Researcher: The target is a DinB-like domain-containing protein from unclassified candidate division Zixibacteria.

Target sequence: MSYRDQLLYMLRNNQQVMKKLIDDISEEESLERGQHGFNHIRWHLGHLLYAAGYSYSLLDEGYDEYKQYKEAFGGGSEIPEETSAYPSMVELREKMYDIHQRMIQAMEKTSDDVLIREVGEEDKKAPAWFTINFLSMHEFYHAGQITQICKILKRERPFG

Starting minibinder: MSDYKEFLSNLSNQLRINRKFVKEFGLKDLEKKMQKVIDFLEEISKNGGDLTDEELFEFDKEFEELFEKLQDAYVERNGIKF

Predicted starting complex, target first:
Amino acid sequence: MSYRDQLLYMLRNNQQVMKKLIDDISEEESLERGQHGFNHIRWHLGHLLYAAGYSYSLLDEGYDEYKQYKEAFGGGSEIPEETSAYPSMVELREKMYDIHQRMIQAMEKTSDDVLIREVGEEDKKAPAWFTINFLSMHEFYHAGQITQICKILKRERPFG
Amino acid sequence: MSDYKEFLSNLSNQLRINRKFVKEFGLKDLEKKMQKVIDFLEEISKNGGDLTDEELFEFDKEFEELFEKLQDAYVERNGIKF
């Protein structure tokens, strides 16, 4: 299986998993923090949108819309007590579905030369396919966090 | 339960693909840790996929440790942290 085929498999799988996980999550549920105050679902989705946008930018020069999410949702960002200025779950979900579709379409059409192009920061660079591979796993990791939060929320509610 | 079972099955497949890359990089300790998690996920799938809260907590801890090591390995190569 080529790197392109493996990446497409992972991207399509992540798209299906993510849509199923977040399609029905309400605005209120997305801000609930568990018993221990872990990052809520909306933070995880914003964080994933930021990372997915970066990954897509490796295949579409000039795309920089993901940068708007860095401060609110970047690694190590703090979760504010007041969330009225936060992007809504509807906005984040729609953007996530859009970026997934763009990424898969771009991966199907991009040349091998783009995939082997060295990308990174400062003196550290690796092929774009390497970074895309990691960020696909990163998405799966945070999908797992969303899954656990969803399971916790079902247990905190009356049965039946 | 289908959503959680599908998630775990997909994660197992993703880990197998990533393990091939980790193996190509020669990271034997990380490859062994990935295999441990893969084996755990396969046992869950074969046994009907029901986890106690304790088992789920232990899996979450193991996977979090694995992902942190994977992230460190990728950051070492490309300088990008998320």

Modeller: All structures and binding changes discussed here are computed predictions, not experimental observations.

Researcher: The binder's Tyr74, in helix 3, rests against target Phe130 and Phe134 and hydrogen-bonds to Asn133. What does histidine in its place do to the interaction?

Modeller: It greatly tightens the predicted interaction, and the mutation is kept. Histidine retains both phenylalanine contacts but hydrogen-bonds to target Thr131 instead. The smaller ring probably fits this partly polar patch better.

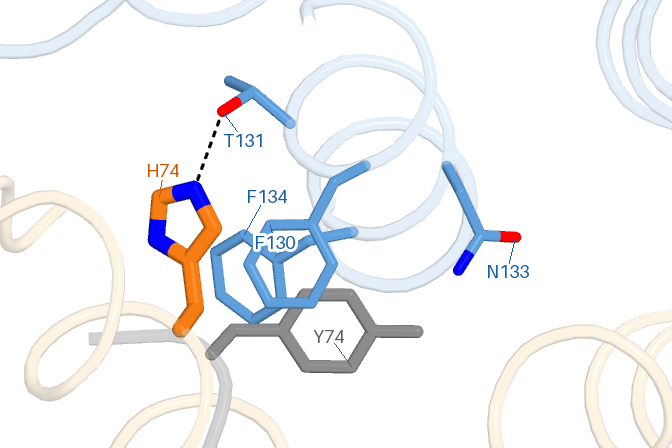
Histidine (orange) in place of binder Tyr74 (gray), with target Phe130, Thr131, Asn133 and Phe134 (blue). Dashes in these pictures mark polar contacts in a single prediction; some don't hold up in repeat predictions, and the text doesn't count them.

Researcher: Binder Arg77 lies against target Phe130 and shares a backbone hydrogen bond with Lys125. What happens with aspartate in its place?

Modeller: Predicted binding falls sharply, so arginine stays. The backbone bond survives, but the Phe130 contact goes. Aspartate seems too short and polar to cover that ring.

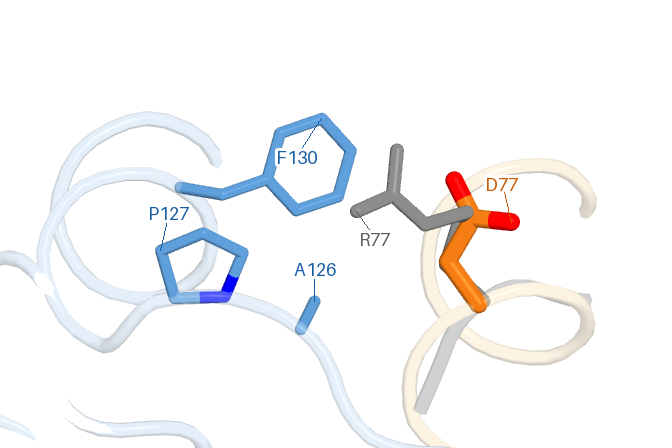
Aspartate in place of binder Arg77, with target Ala126, Pro127 and Phe130.

Researcher: The binder's terminal Phe82 nestles among target Tyr50, Ala51, Tyr54, Leu135 and His138. What is tryptophan in its place likely to do?

Modeller: Diminish binding, the model predicts. Tryptophan trades target His138 for Phe134, and binder Ile80 leaves target Gly120. The larger ring may sit less comfortably in this particular design.

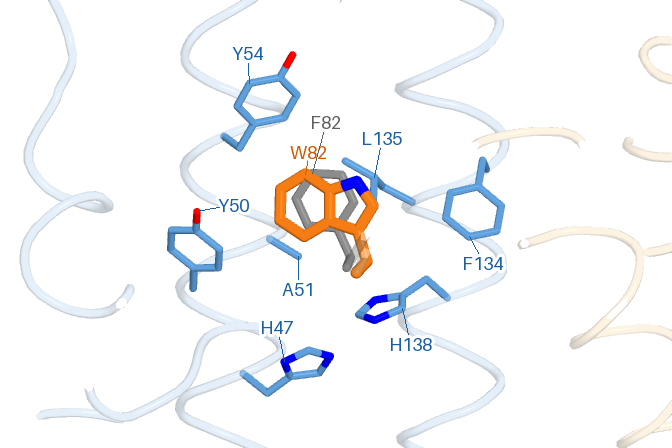
Tryptophan in place of binder Phe82, with target Tyr50, Tyr54, Phe134 and His138.

Researcher: In helix 1, binder Ile17 touches target Gln6, Tyr9 and Met10. Is leucine in its place stronger or weaker than the best design so far?

Modeller: Weaker, by prediction. Leucine reaches target Met1 and makes a backbone hydrogen bond to Gln6, but leaves Met10, which also loses its bond to binder Gln14. Isoleucine's shape may suit this surface better.

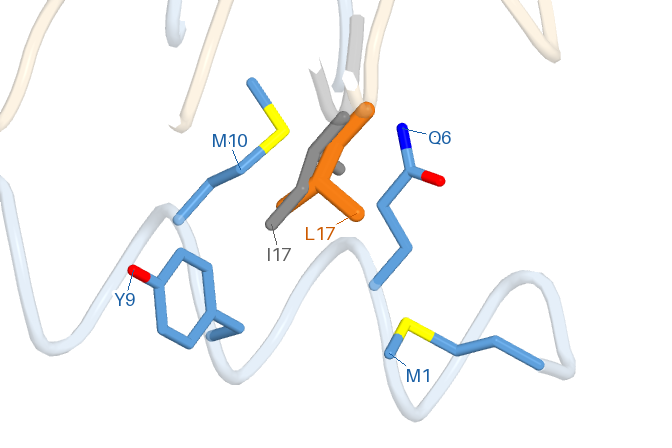
Leucine in place of binder Ile17, with target Met1, Gln6, Tyr9 and Met10.

Researcher: Binder Asn78 touches target Lys125 and hydrogen-bonds to Thr131 and the Glu121 backbone. Say what threonine in its place does.

Modeller: It tightens the modelled interaction and is carried forward with His74. Of those contacts only the backbone bond remains, while binder Gln14 gains hydrogen bonds to target Asn13 and Ser136. The local contacts don't explain the improvement.

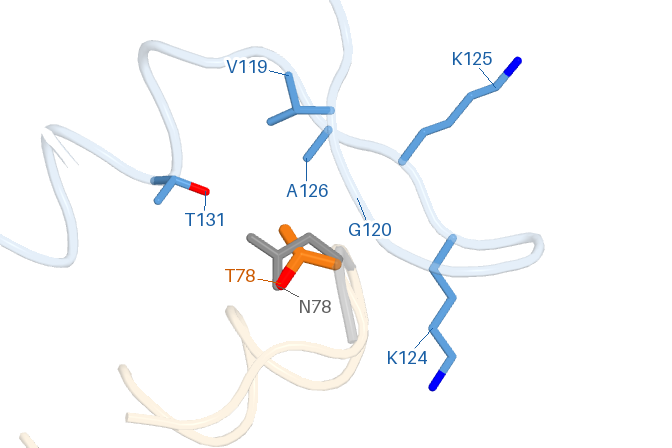
Threonine in place of binder Asn78, with target Gly120, Lys125 and Thr131.

Researcher: Leu27, in a binder loop, leans on target Phe130. What happens if I put phenylalanine in its place?

Modeller: Computed binding decreases. The new ring still meets Phe130, and no contact is lost, so the cause is unclear.

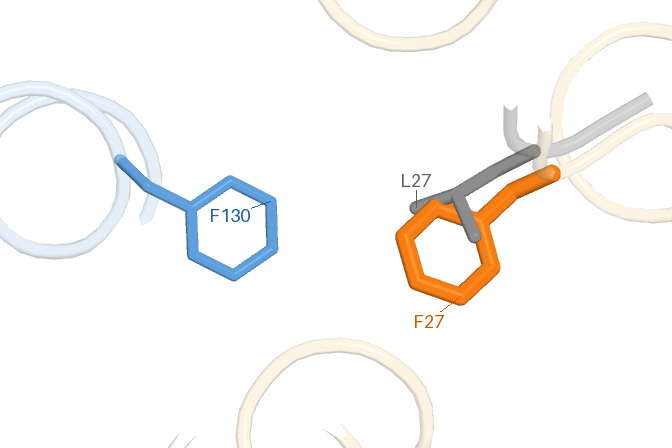
Phenylalanine in place of binder Leu27, with target Phe130.

Researcher: What is isoleucine in place of binder Leu11, which sits against target Phe140, likely to do?

Modeller: It is expected to diminish binding greatly. The Phe140 contact persists, but other helix 1 contacts rearrange, with binder Tyr4 losing its hydrogen bond to target Gln148. Branching nearer the backbone may shift how the helix sits.

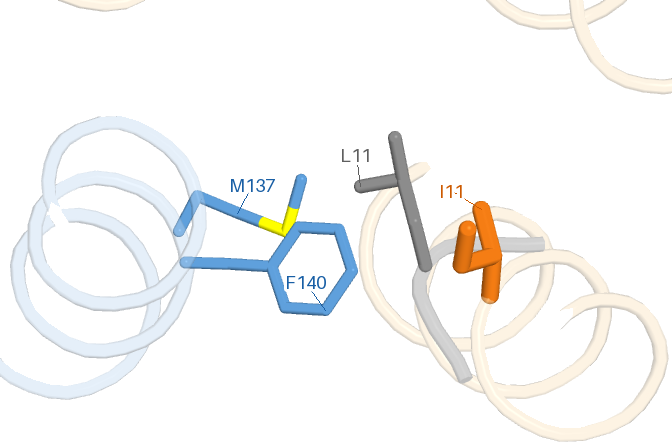
Isoleucine in place of binder Leu11, with target Met137 and Phe140.

Researcher: Binder Glu64, in helix 3, only grazes target Tyr141. Is a design with aspartate in its place stronger or weaker?

Modeller: Neither; it is predicted to be on par, and is set aside. Aspartate just brushes target Tyr141 and Gln145, suggesting a peripheral position.

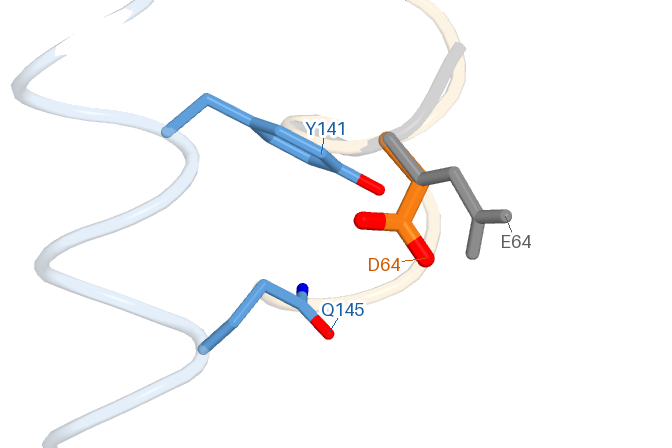
Aspartate in place of binder Glu64, with target Tyr141 and Gln145.

Researcher: Binder Tyr4 covers target Thr147 and hydrogen-bonds to Gln148. What does aspartate in its place do?

Modeller: It loosens the predicted interaction. Both contacts give way to a salt bridge with target Lys151, which apparently cannot make up for them.

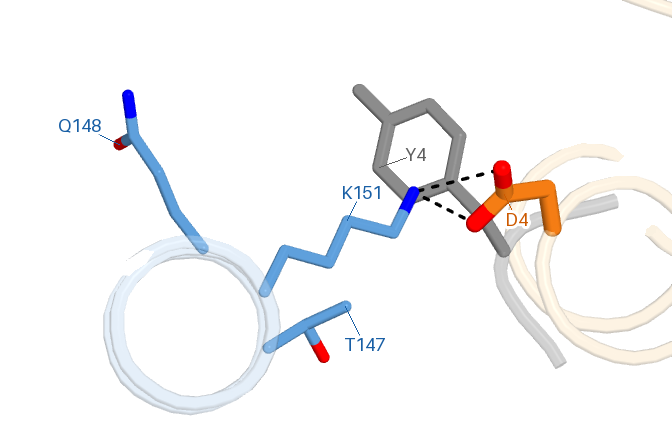
Aspartate in place of binder Tyr4, with target Thr147, Gln148 and Lys151.

Researcher: Take two binder mutations together: aspartate in place of Glu64, beside target Tyr141, and histidine in place of Leu70, which touches target Phe134 and Met137. What happens?

Modeller: Predicted binding increases, and both are kept. His70 preserves leucine's contacts and adds packing and a hydrogen bond with target Tyr141, while Asp64 skims target Gln145 and Gln148. Since the aspartate alone was neutral, histidine's polar ring probably supplies the gain.

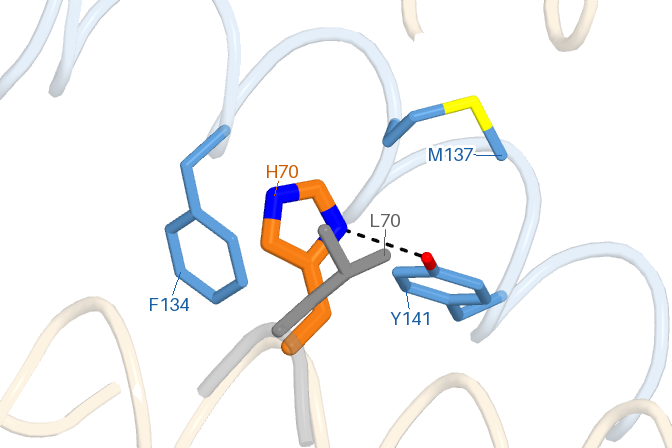
Histidine in place of binder Leu70, with target Phe134, Met137 and Tyr141.

Researcher: Binder Asp53, in helix 3, has no lasting contact with the target. What is glutamate in its place likely to do?

Modeller: Diminish binding, according to the model. Glutamate makes no lasting contact either. Binder Asp3 loses its salt bridge to target Lys20, but nothing local explains the result.

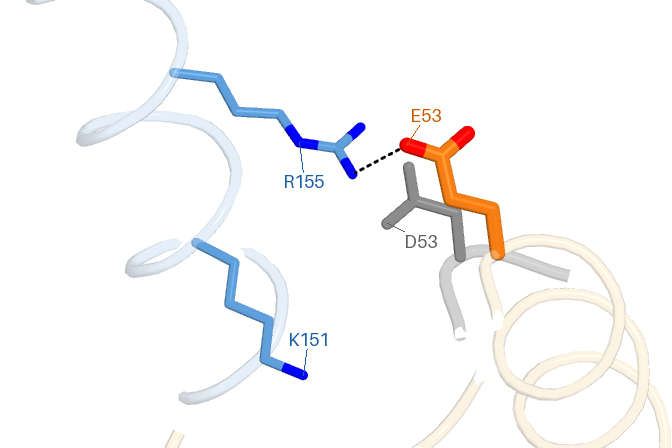
Glutamate in place of binder Asp53, with target Lys151 and Arg155.

Researcher: Binder Phe67 meets target His138, Tyr141 and His142. Is methionine in its place stronger or weaker?

Modeller: Predicted binding is about level with the best design so far, so phenylalanine stays. Methionine lies against target Met137 and Tyr141, suggesting that a flexible hydrophobic chain can stand in for the ring.

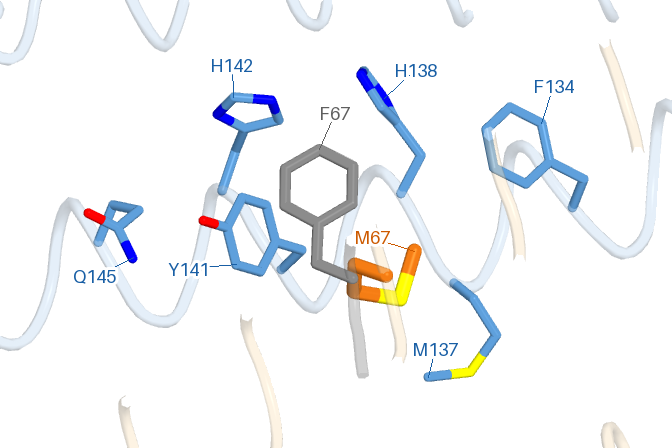
Methionine in place of binder Phe67, with target Met137, His138, Tyr141 and His142.

Researcher: Binder Gln14 touches target Met10, Asn13 and Phe140, hydrogen-bonding to Asn13, Ser136 and the Met10 backbone. Say what asparagine in its place does.

Modeller: Nothing notable; the modelled interaction holds, and glutamine stays. Asparagine exchanges the Met10 bond for one to target Asn14, plausibly an even trade.

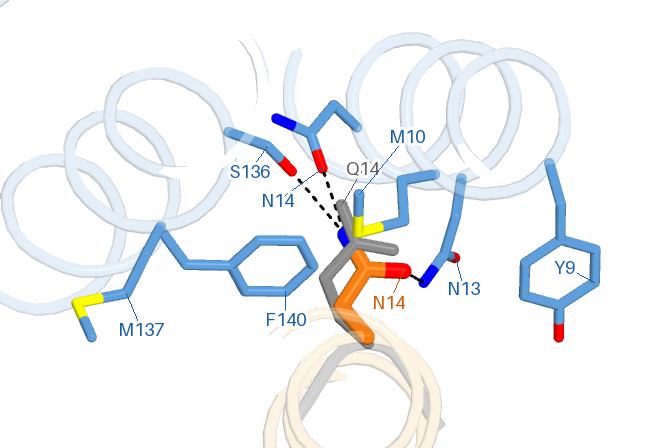
Asparagine in place of binder Gln14, with target Met10, Asn13, Asn14 and Ser136.

Researcher: Binder Asn18 hydrogen-bonds to target Asn133, at both side chain and backbone, and touches Met137. What happens with threonine in its place, plus methionine in place of binder Phe67 again?

Modeller: Computed binding stays put, and neither is adopted. Threonine keeps both partners but drops the backbone bond, while methionine again meets target Met137 and Tyr141. Enough of the packing and bonding seems to survive.

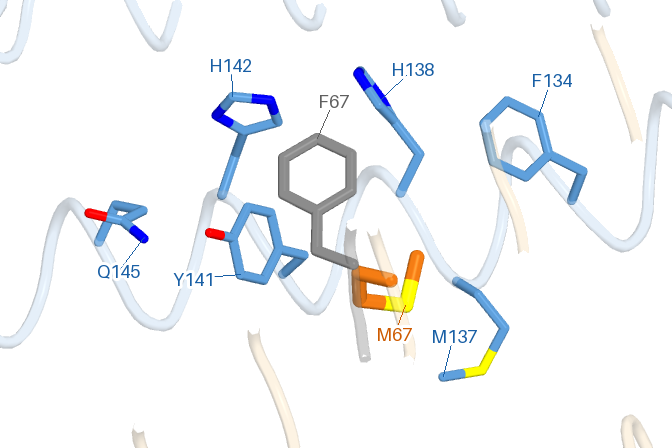
Methionine in place of binder Phe67 in the paired design, with target Met137, His138 and Tyr141.

Researcher: What is glutamate in place of binder Gln71, which rests on target Phe134, likely to do?

Modeller: Likely nothing, by prediction, so glutamine remains. Glutamate keeps that contact, probably because the two have nearly the same shape.

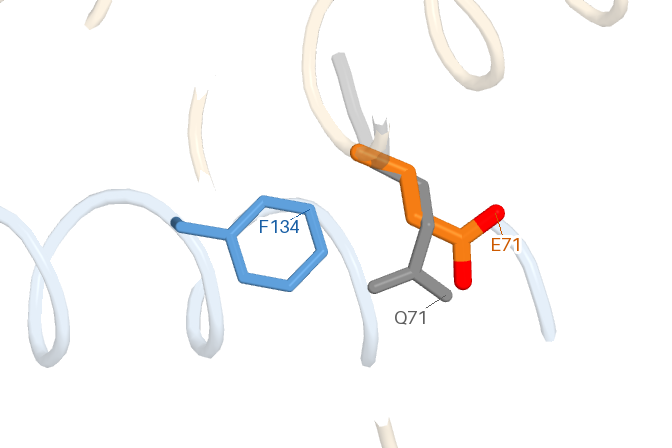
Glutamate in place of binder Gln71, with target Phe134.

Researcher: Binder Phe82 now touches target Phe134 as well as its earlier partners. Is tryptophan in its place stronger or weaker here?

Modeller: Neither; predicted binding is about equal, and phenylalanine stays. Tryptophan again loses target His138, so that loss alone cannot explain its earlier cost, which seems to depend on the surrounding design.

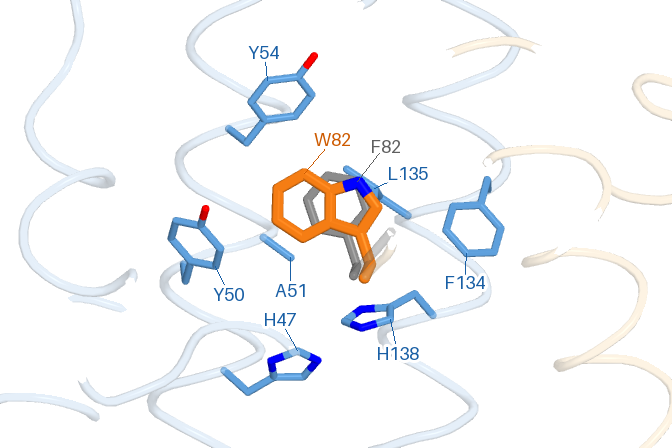
Tryptophan in place of binder Phe82, with target Tyr50, Tyr54, Leu135 and His138.

Researcher: Binder Asn10 contacts target Val17 and Phe140, with a backbone hydrogen bond to target Asn13. What does proline in its place do?

Modeller: The predicted interaction holds, and the mutation is left out. Those contacts persist, while target Lys20 loses its salt bridges to binder Asp3 and Glu6 and meets binder Met1 instead. Proline often disturbs helices, but the new contacts may compensate.

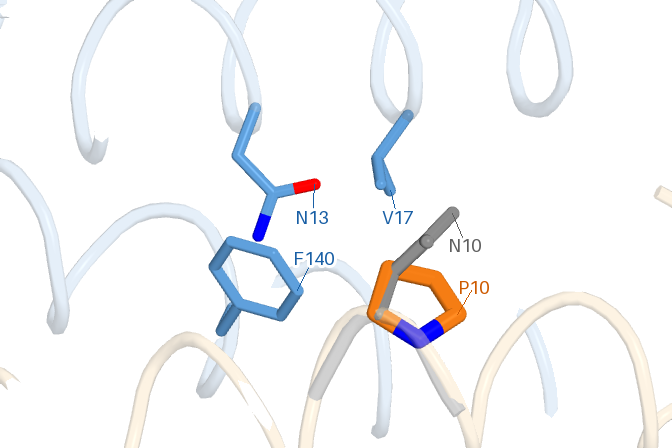
Proline in place of binder Asn10, with target Asn13, Val17 and Phe140.

Researcher: What happens with isoleucine in place of binder Gln71, against target Phe134?

Modeller: Modelled binding decreases. The Phe134 contact remains, but helix 1 loses contacts with target Asn13, Val17 and Lys20. Since glutamate is tolerated, the branched shape may be responsible.

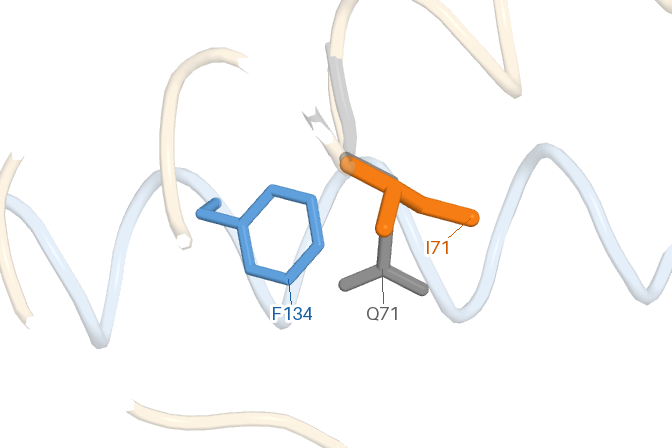
Isoleucine in place of binder Gln71, with target Phe134.

Researcher: Which design is best overall?

Modeller: The one with aspartate in place of Glu64, histidine in place of both Leu70 and Tyr74, and threonine in place of Asn78. It is predicted to bind far better than the start, with a confidently modelled interface.

Final sequence: MSDYKEFLSNLSNQLRINRKFVKEFGLKDLEKKMQKVIDFLEEISKNGGDLTDEELFEFDKEFDELFEKHQDAHVERTGIKF

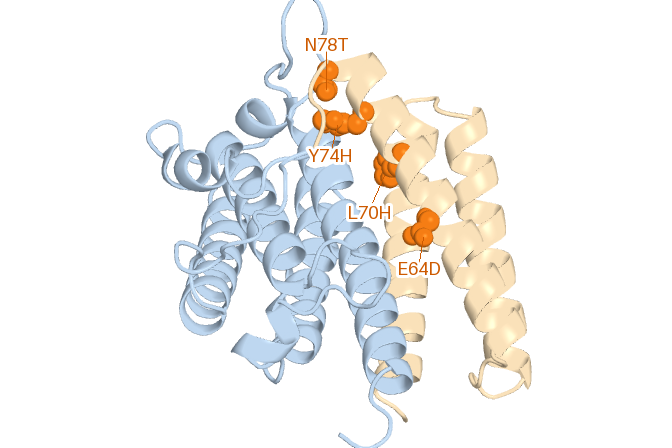
The final complex, with the target pale blue, the binder pale orange and the mutated side chains as orange spheres.

Researcher: So what does this target want from a binder?

Modeller: The predictions favor two helices covering a hydrophobic strip of target Phe130, Phe134, Met137, Phe140 and Tyr141. On binder helix 1, that means aromatic rings at 4, 7, 21 and 25, leucine at 11, isoleucine at 17, and hydrogen-bonding side chains at 14 and 18. On helix 3, they favor histidines at 70 and 74 that both pack and hydrogen-bond, phenylalanine or methionine at 67, arginine's long chain at 77 and threonine at 78. Binder Phe82 fills the pocket by target Tyr50 and Tyr54.

They most strongly disfavor aspartate at binder position 77 and isoleucine at 11. Aspartate at 4, leucine at 17, phenylalanine at 27, glutamate at 53 and isoleucine at 71 also lower predicted binding, and tryptophan at 82 is neutral at best. Shape appears to matter even between side chains of very similar chemistry.